User: The target is a bacterial HMA domain-containing protein: MTSVLLTVPEISCAHCAQSIVKALSPEAGVKHVSVDVDHQQVRLDFDPATISLDRVREIMEEEEYPVTEVTEVAQA
The starting binder is a nanobody, numbered sequentially along its chain: QVQLQESGGGLVQAGGSLRLSCAASGSSFFIPAMGWYRQAPGKEREFVAGINFDGETDYADSVKGRFTISRDNAKNTVYLQMNSLKPEDTAVYYCAVATAYTADEGLGDESLYDYWGQGTQVTVSS

The two are predicted to dock like this:
Amino acid sequence: MTSVLLTVPEISCAHCAQSIVKALSPEAGVKHVSVDVDHQQVRLDFDPATISLDRVREIMEEEEYPVTEVTEVAQA
Amino acid sequence: QVQLQESGGGLVQAGGSLRLSCAASGSSFFIPAMGWYRQAPGKEREFVAGINFDGETDYADSVKGRFTISRDNAKNTVYLQMNSLKPEDTAVYYCAVATAYTADEGLGDESLYDYWGQGTQVTVSS
């Protein structure tokens, strides 16, 4: 299980956040998605054996929310 | 940090109605789910109702047809309209919100919710 923080500058409102959640949540290997609208960040917990970070970035680009920075977050 | 404050509780006679409100303040998070739980003296906390951002709802069997959950997405506020109240509905009612979502978790799964209110007392006299 891997946790990352995605910087997504195009996030501007709750509907943006909902679009991101709806695009990522159904993907096999995605466990948790949360969106901080004001800081334009997505917290993502995923299984790297099932889905790659590159695939996550592709999904975000297709939704018109490109990821500009990725920070790995320590697992609890 | 998300802060939740319940309001609208009080004393009501059986058969009466109350409307609870809970506003999420100080929050910059998208809130995919909001819900209500209750705890009566000497009992475990139990699910009452939940609602997601799309307006899909779930209810405990004991309140179906009497309680209605709703939310105002612009205000990040959840409501619980309680009709046909019974003495058995007497409890502290807690608001809860989730800031993360997965397709695997149902609205009644307590682990879905990561922020909880302080509770508001509802007392239904016979």
């Amino acid at each position: 299980m891997t946790s990352v923080l995605l910087t997504v500058p195009e996030i501007s409102c709750a509907h943006c956040a909902q679009s991101i959640v709806k695009a990522l949540s159904p993907e096999a290997g995605v466990k948790h998605v949360s969106v901080d609208v004001d800081h334009q960040q997505v917290r993502l917990d995923f299984d790297p054996a099932t889905i790659s970070l590159d695939r996550v970035r592709e999904i975000m680009e297709e939704e018109e929310y490109p990821v500009t920075e990725v920070t790995e977050v320590a697992q609890a | 940090q998300v802060q939740l404050q319940e309001s609208g509780g009080g004393l009501v006679q059986a058969g009466g109605s109350l409307r609870l409100s809970c506003a999420a303040s100080g929050s910059s998070f998208f809130i995919p789910a909001m819900g209500w739980y209750r705890q009566a003296p000497g009992k475990e906390r139990e699910f009452v109702a939940g609602i997601n951002f799309d307006g899909e709802t779930d209810y405990a069997d004991s309140v179906k047809g009497r309680f209605t959950i709703s939310r105002d997405n612009a205000k990040n506020t959840v409501y619980l309209q309680m009709n046909s109240l019974k003495p058995e509905d007497t409890a502290v009612y807690y608001c809860a919100v989730a800031t993360a979502y997965t397709a695997d978790e149902g609205l009644g799964d307590e682990s879905l919710y990561d922020y909880w209110g302080q509770g508001t007392q509802v007392t239904v006299s016979s």
Where do they meet?

Reply: On a surface combining the target's helix around A14 to K22 with its strand from K31 to D36. The binder's F30 lies against the helix, as do F53 and D54 in CDR2, while F30 and Y101 make backbone hydrogen bonds to the strand. All structures and outcomes here are computed, not measured, so real binding may differ.

User: Is there any binding benefit from F30S, in CDR1?

Reply: None; it is a predicted liability. F30 covers the target's A14, A17, Q18 and V21 and bonds to V35's backbone. With serine, the binder cannot be placed reliably, perhaps because a small polar group leaves that largely nonpolar patch bare.

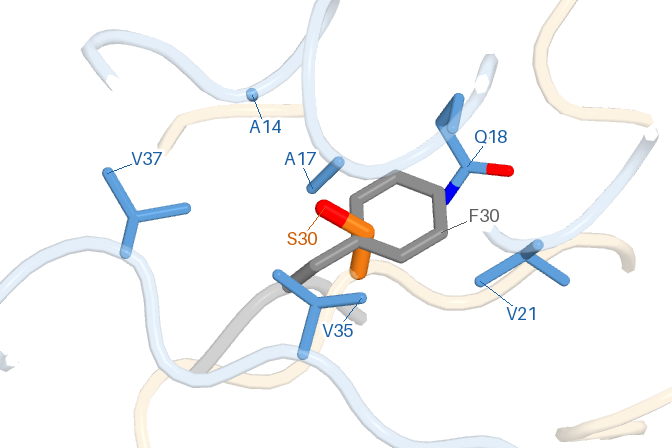
F30S near target A14, A17, Q18 and V21, with the old side chain gray, the new orange and the target blue. Throughout, dashed lines are the polar contacts of just the one model drawn; some don't hold up in repeat predictions, and the text doesn't count them.

User: Does F30L/D54L/T102N lose or gain affinity?

Reply: It loses predicted affinity. The F30 ring goes, along with D54's hydrogen bond to target Q18 and salt bridge to K22; T102, in CDR3, only grazed the target. The new pose is uncertain, and no single edit can be blamed.

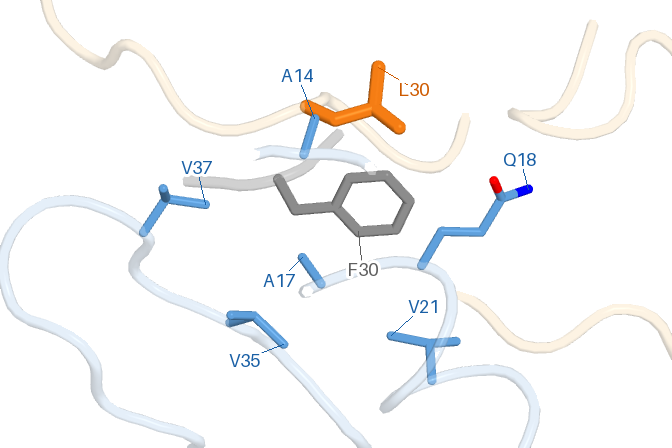
F30L laid onto the earlier pose, near target A14, A17, Q18 and V21.

User: Does P32I, in CDR1, leave binding intact?

Reply: Yes, and predicted binding improves greatly. Proline made no lasting contact, whereas isoleucine reaches target V21, plausibly extending the hydrophobic cluster around F30. The binder's F53 shifts from A14 toward V21 and K22, F29 gains target S34, and D54 loses its bond to Q18. This becomes the parent sequence, which the next step builds on.

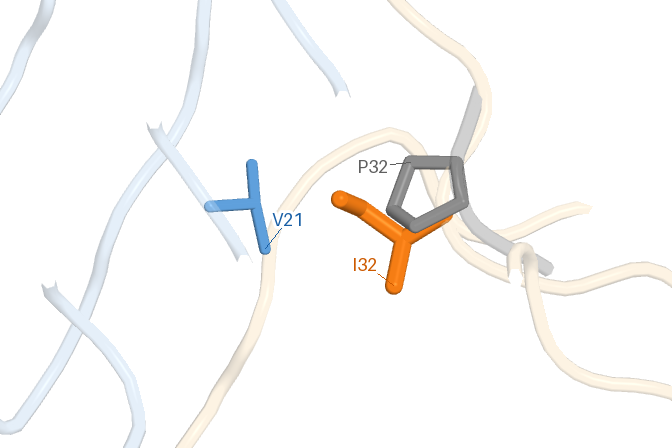
P32I beside target V21.

User: Does S28T/F29W/F53T/A100L compromise recognition?

Reply: Yes, severely, in the prediction. The new residues at 28, 29 and 100 keep their predecessors' contacts. T53 gives up the ring's contact with target V21 and K22, hydrogen-bonding to Q18 instead. Lost nonpolar cover is a possible cause, though this step doesn't isolate it.

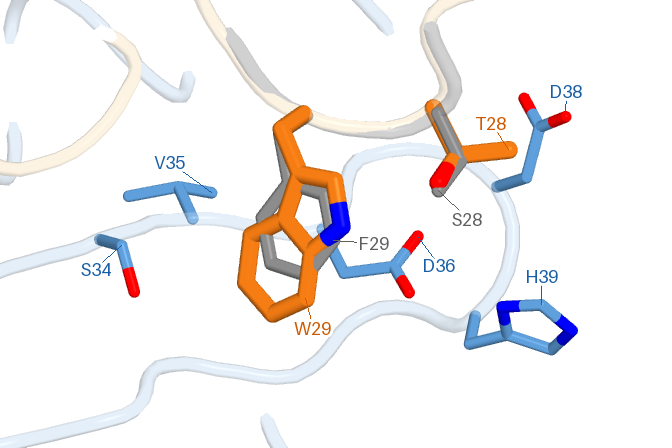
S28T and F29W near target S34, V35, D36 and D38.

User: Would one expect S28N/F29V/F53L/A103G to bind less well than the parent sequence?

Reply: Yes, much weaker binding is expected. In the parent sequence, S28 hydrogen-bonds to target D36, F29 lies along S34 to D36, F53 covers the helix, and A103 touches K31. The variant has no trustworthy pose, so the cost cannot be apportioned.

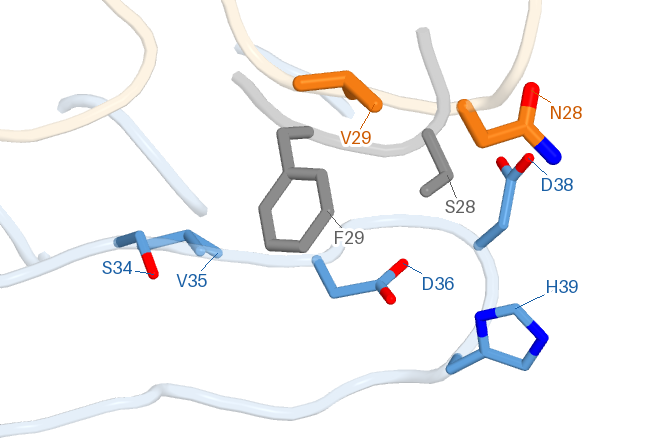
S28N and F29V laid onto the earlier pose, near target S34 to D36 and D38.

User: Does T102W push affinity up or down?

Reply: Neither, the prediction suggests. Threonine's hydrogen bond to target H32 gives way to ring contact with the same residue, and at target Q18, the binder's N73 gains a hydrogen bond while F53 loses touch. These exchanges may cancel, and the parent sequence stays.

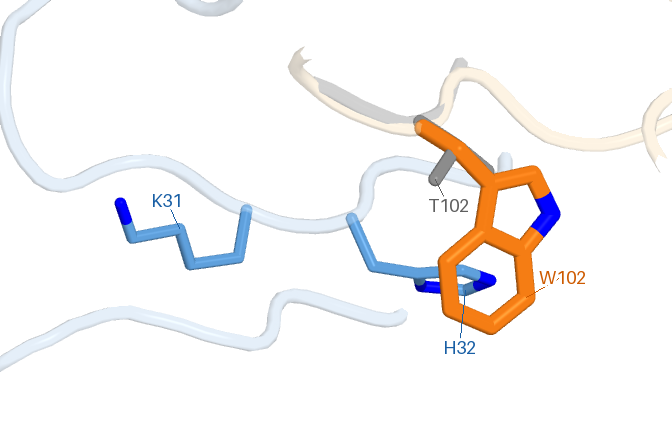
T102W beside target K31 and H32.

User: Any benefit from S28R/F53Q/A103F?

Reply: None; it is a major predicted liability. Bulky residues replace small ones beside target D36 and K31, and a polar amide replaces the ring over V21. Crowding or lost hydrophobic contact could be responsible, but the modelled pose is too uncertain to tell.

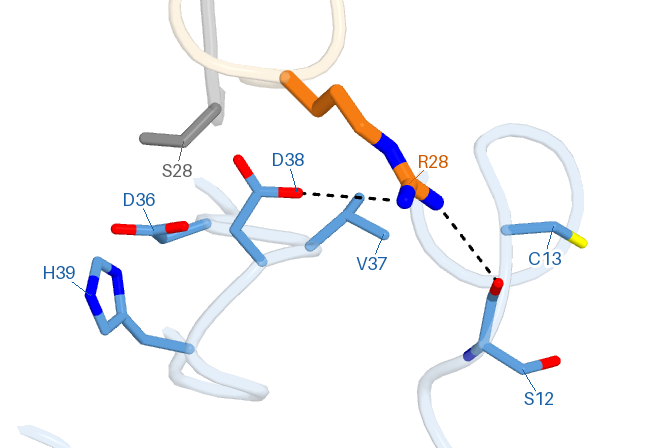
S28R near target D36, V37, D38 and H39.

User: Does A100E, in CDR3, lose or gain affinity?

Reply: It gains predicted affinity and joins the parent sequence. Like alanine, glutamate rests against target H32, but it also comes near the like-charged D45, and the binder's F53 loses Q18. A carboxylate might suit the histidine, but the contacts don't really explain the gain.

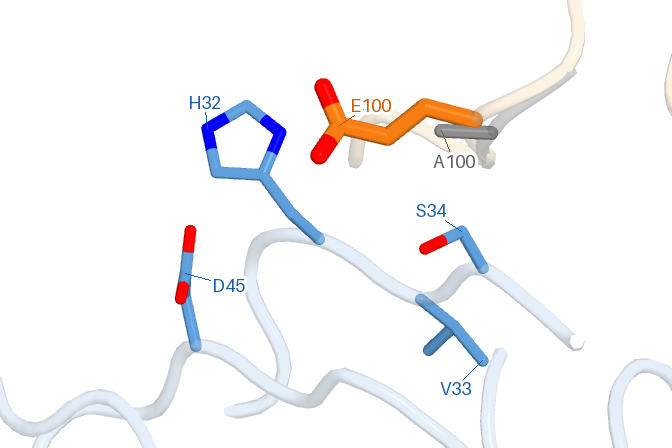
A100E among target H32, V33, S34 and D45.

User: Does F53G leave binding intact?

Reply: No, it impairs predicted binding. The ring lay over target V21 and the lysine chain of K22, whereas glycine merely brushes Q18. The binder's D54 settles against K22, apparently without making up for the ring.

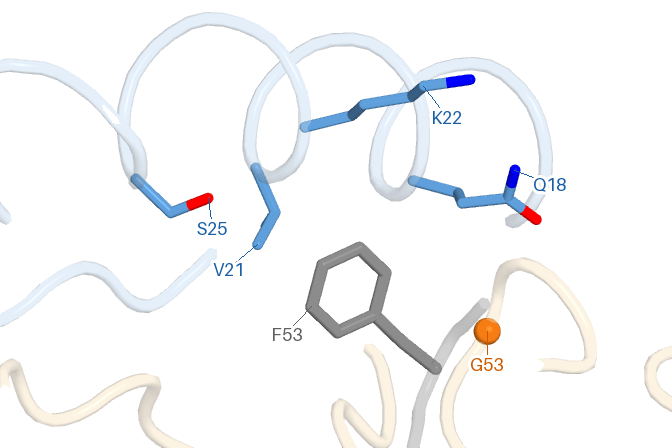
F53G near target Q18, V21, K22 and S25.

User: Does S28F compromise recognition?

Reply: Yes, modelled recognition suffers. Phenylalanine keeps the backbone bond to target V37 and touches D38 and H39, but it cannot hydrogen-bond to D36, and the binder's F29 loses V35. A small hydroxyl side chain seems better matched to this acidic edge.

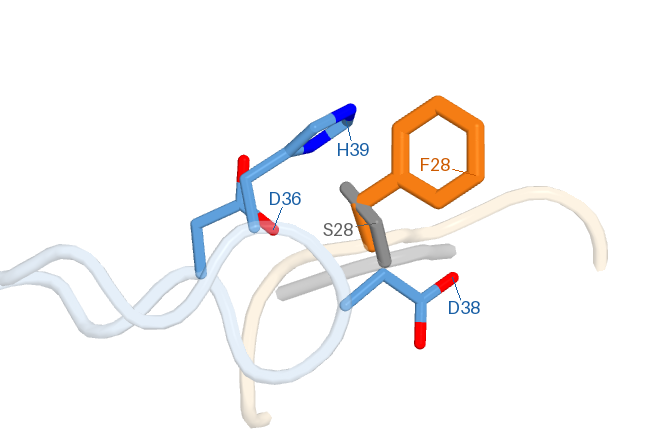
S28F near target D36, D38 and H39.

User: Would one expect Y101W/T102S/G106R, all in CDR3, to bind less well?

Reply: No, better binding is expected, and all three are carried forward. Tyrosine touched target S25 and V33 and hydrogen-bonded to S25's backbone. Tryptophan gives up that bond but spreads across V21, S25 and V30 to V33, keeping the backbone pairing with V33. S102 loses threonine's bond to target H32, and position 106 stays out of contact. The broader ring is the likeliest contributor, though it isn't tested alone.

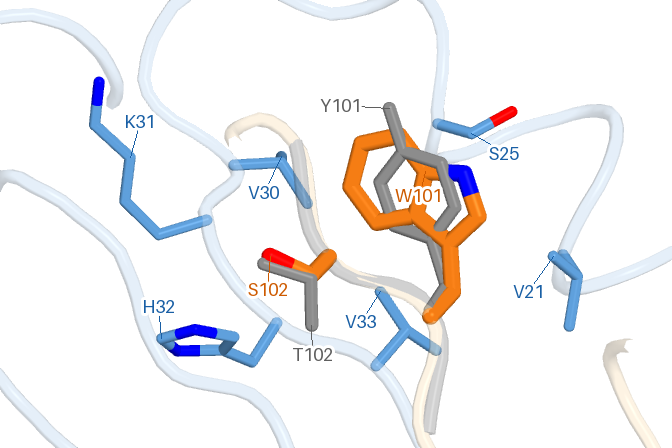
Y101W and T102S near target V21, S25 and V30 to V33.

User: Does N52D/D54L/T99L/E105L, across CDR2 and CDR3, push affinity up or down?

Reply: Up, as predicted, so all four enter the parent sequence. D54 had by now lost steady contact, and leucine lies against target K22, perhaps favoring its nonpolar stem. The binder's E100 also gains target S34. Positions 52 and 105 remain off the interface and 99 only skims the strand, so the credit cannot be firmly assigned.

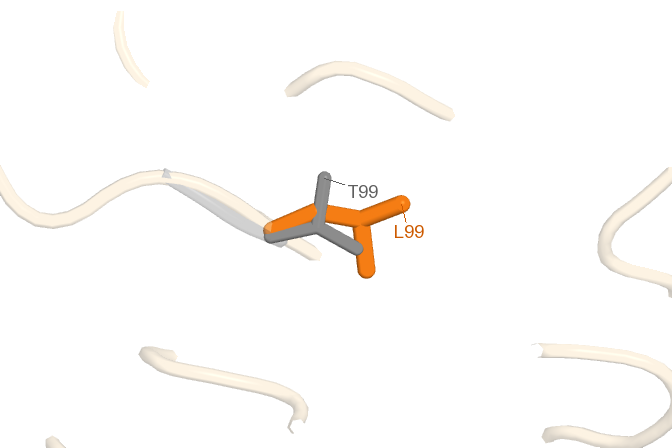
T99L, with no target residue close enough to be drawn.

User: Any benefit from F30M/I32V/L54M/W101E?

Reply: None; the predicted loss is large. The binder's M30 no longer reaches target A14, V32 falls short of V21, and E101 retains just V21 and the backbone bond to V33. M54 still meets K22. Thinning several hydrophobic contacts at once probably accounts for it.

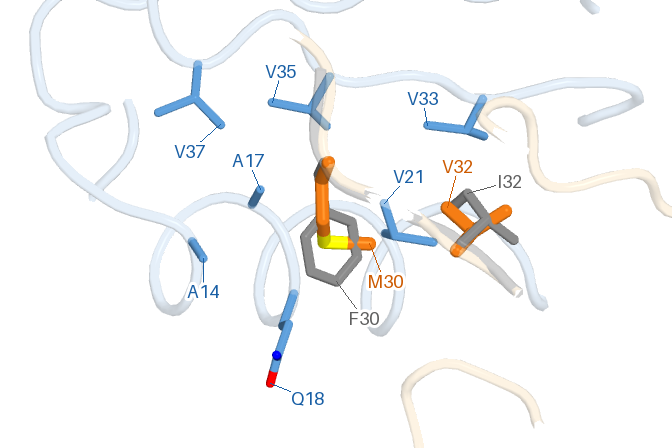
F30M and I32V near target A14, A17, Q18 and V21.

User: Does I32G lose or gain affinity?

Reply: It loses a great deal of predicted affinity. Contact with target V21 disappears, the binder's S28 lets go of D36 and D38, and F29 loses S34. A new hydrogen bond from S102 to target H32 doesn't compensate. Isoleucine may therefore brace CDR1 as well as touch the helix.

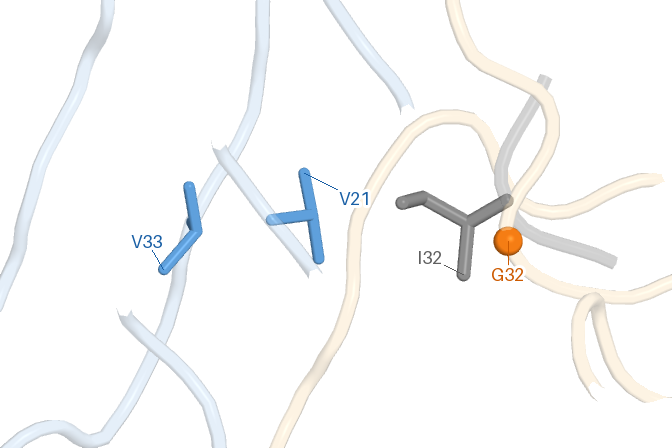
I32G near target V21 and V33.

User: Does F30R/I32V/E100D leave binding intact?

Reply: No, predicted binding is badly impaired. A charged residue replaces the ring on the helix, and the side chains that reached target V21 and H32 from positions 32 and 100 are shortened. No dependable pose emerges, though arginine seems a poor match for a patch rich in alanine and valine.

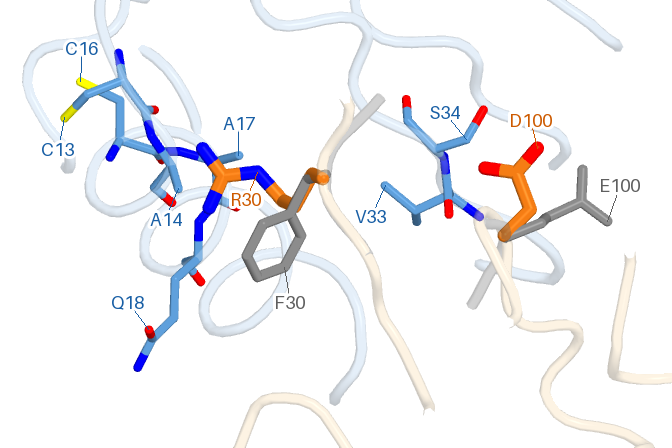
F30R and E100D laid onto the earlier pose, near target A14, A17, Q18, V33 and S34.

User: Does S102N compromise recognition?

Reply: No, predicted recognition is about the same, and the edit isn't kept. Serine hardly meets target K31 and H32, while asparagine leans on H32 and hydrogen-bonds to it. As with T102W, changing this contact makes little difference.

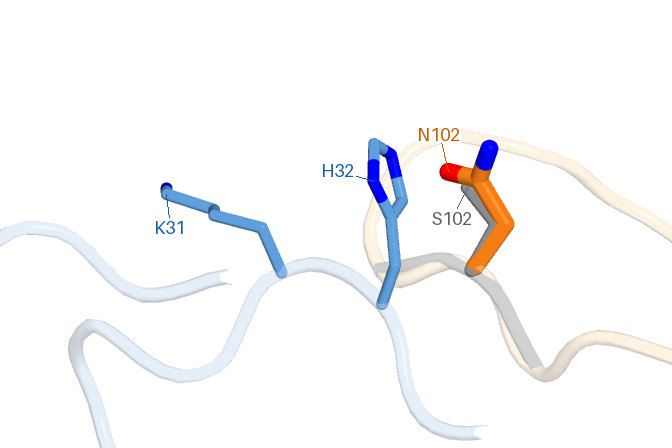
S102N beside target K31 and H32.

User: Which design comes out best overall?

Reply: The one carrying P32I/N52D/D54L/T99L/A100E/Y101W/T102S/E105L/G106R, predicted to bind far better than the start, with a confidently modelled interface: QVQLQESGGGLVQAGGSLRLSCAASGSSFFIIAMGWYRQAPGKEREFVAGIDFLGETDYADSVKGRFTISRDNAKNTVYLQMNSLKPEDTAVYYCAVALEWSADLRLGDESLYDYWGQGTQVTVSS

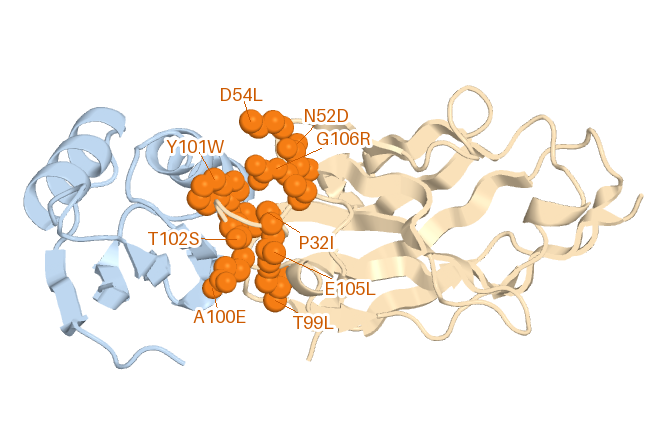
The final complex, target pale blue and binder pale orange, with side chains that differ from the start as orange spheres.

User: What does this target want from a binder?

Reply: The predictions favor hydrophobic cover around the target's V21, supplied by the binder's F30, I32, F53 and W101, with L54 against K22. Single edits support a ring at 30 and 53 and isoleucine at 32; W101 and L54 have support only within combinations.

They also favor backbone hydrogen bonds along the target's strand and just beyond it, from binder positions 103, 101, 30 and 28 to K31, V33, V35 and V37. Serine suits 28 beside target D36, F29 lies along the strand, and glutamate beats alanine at 100 despite the nearby D45. Position 102 is tolerant.

They disfavor small or polar replacements in the hydrophobic cluster and a bulky ring at 28. An added polar contact does not by itself promise a gain.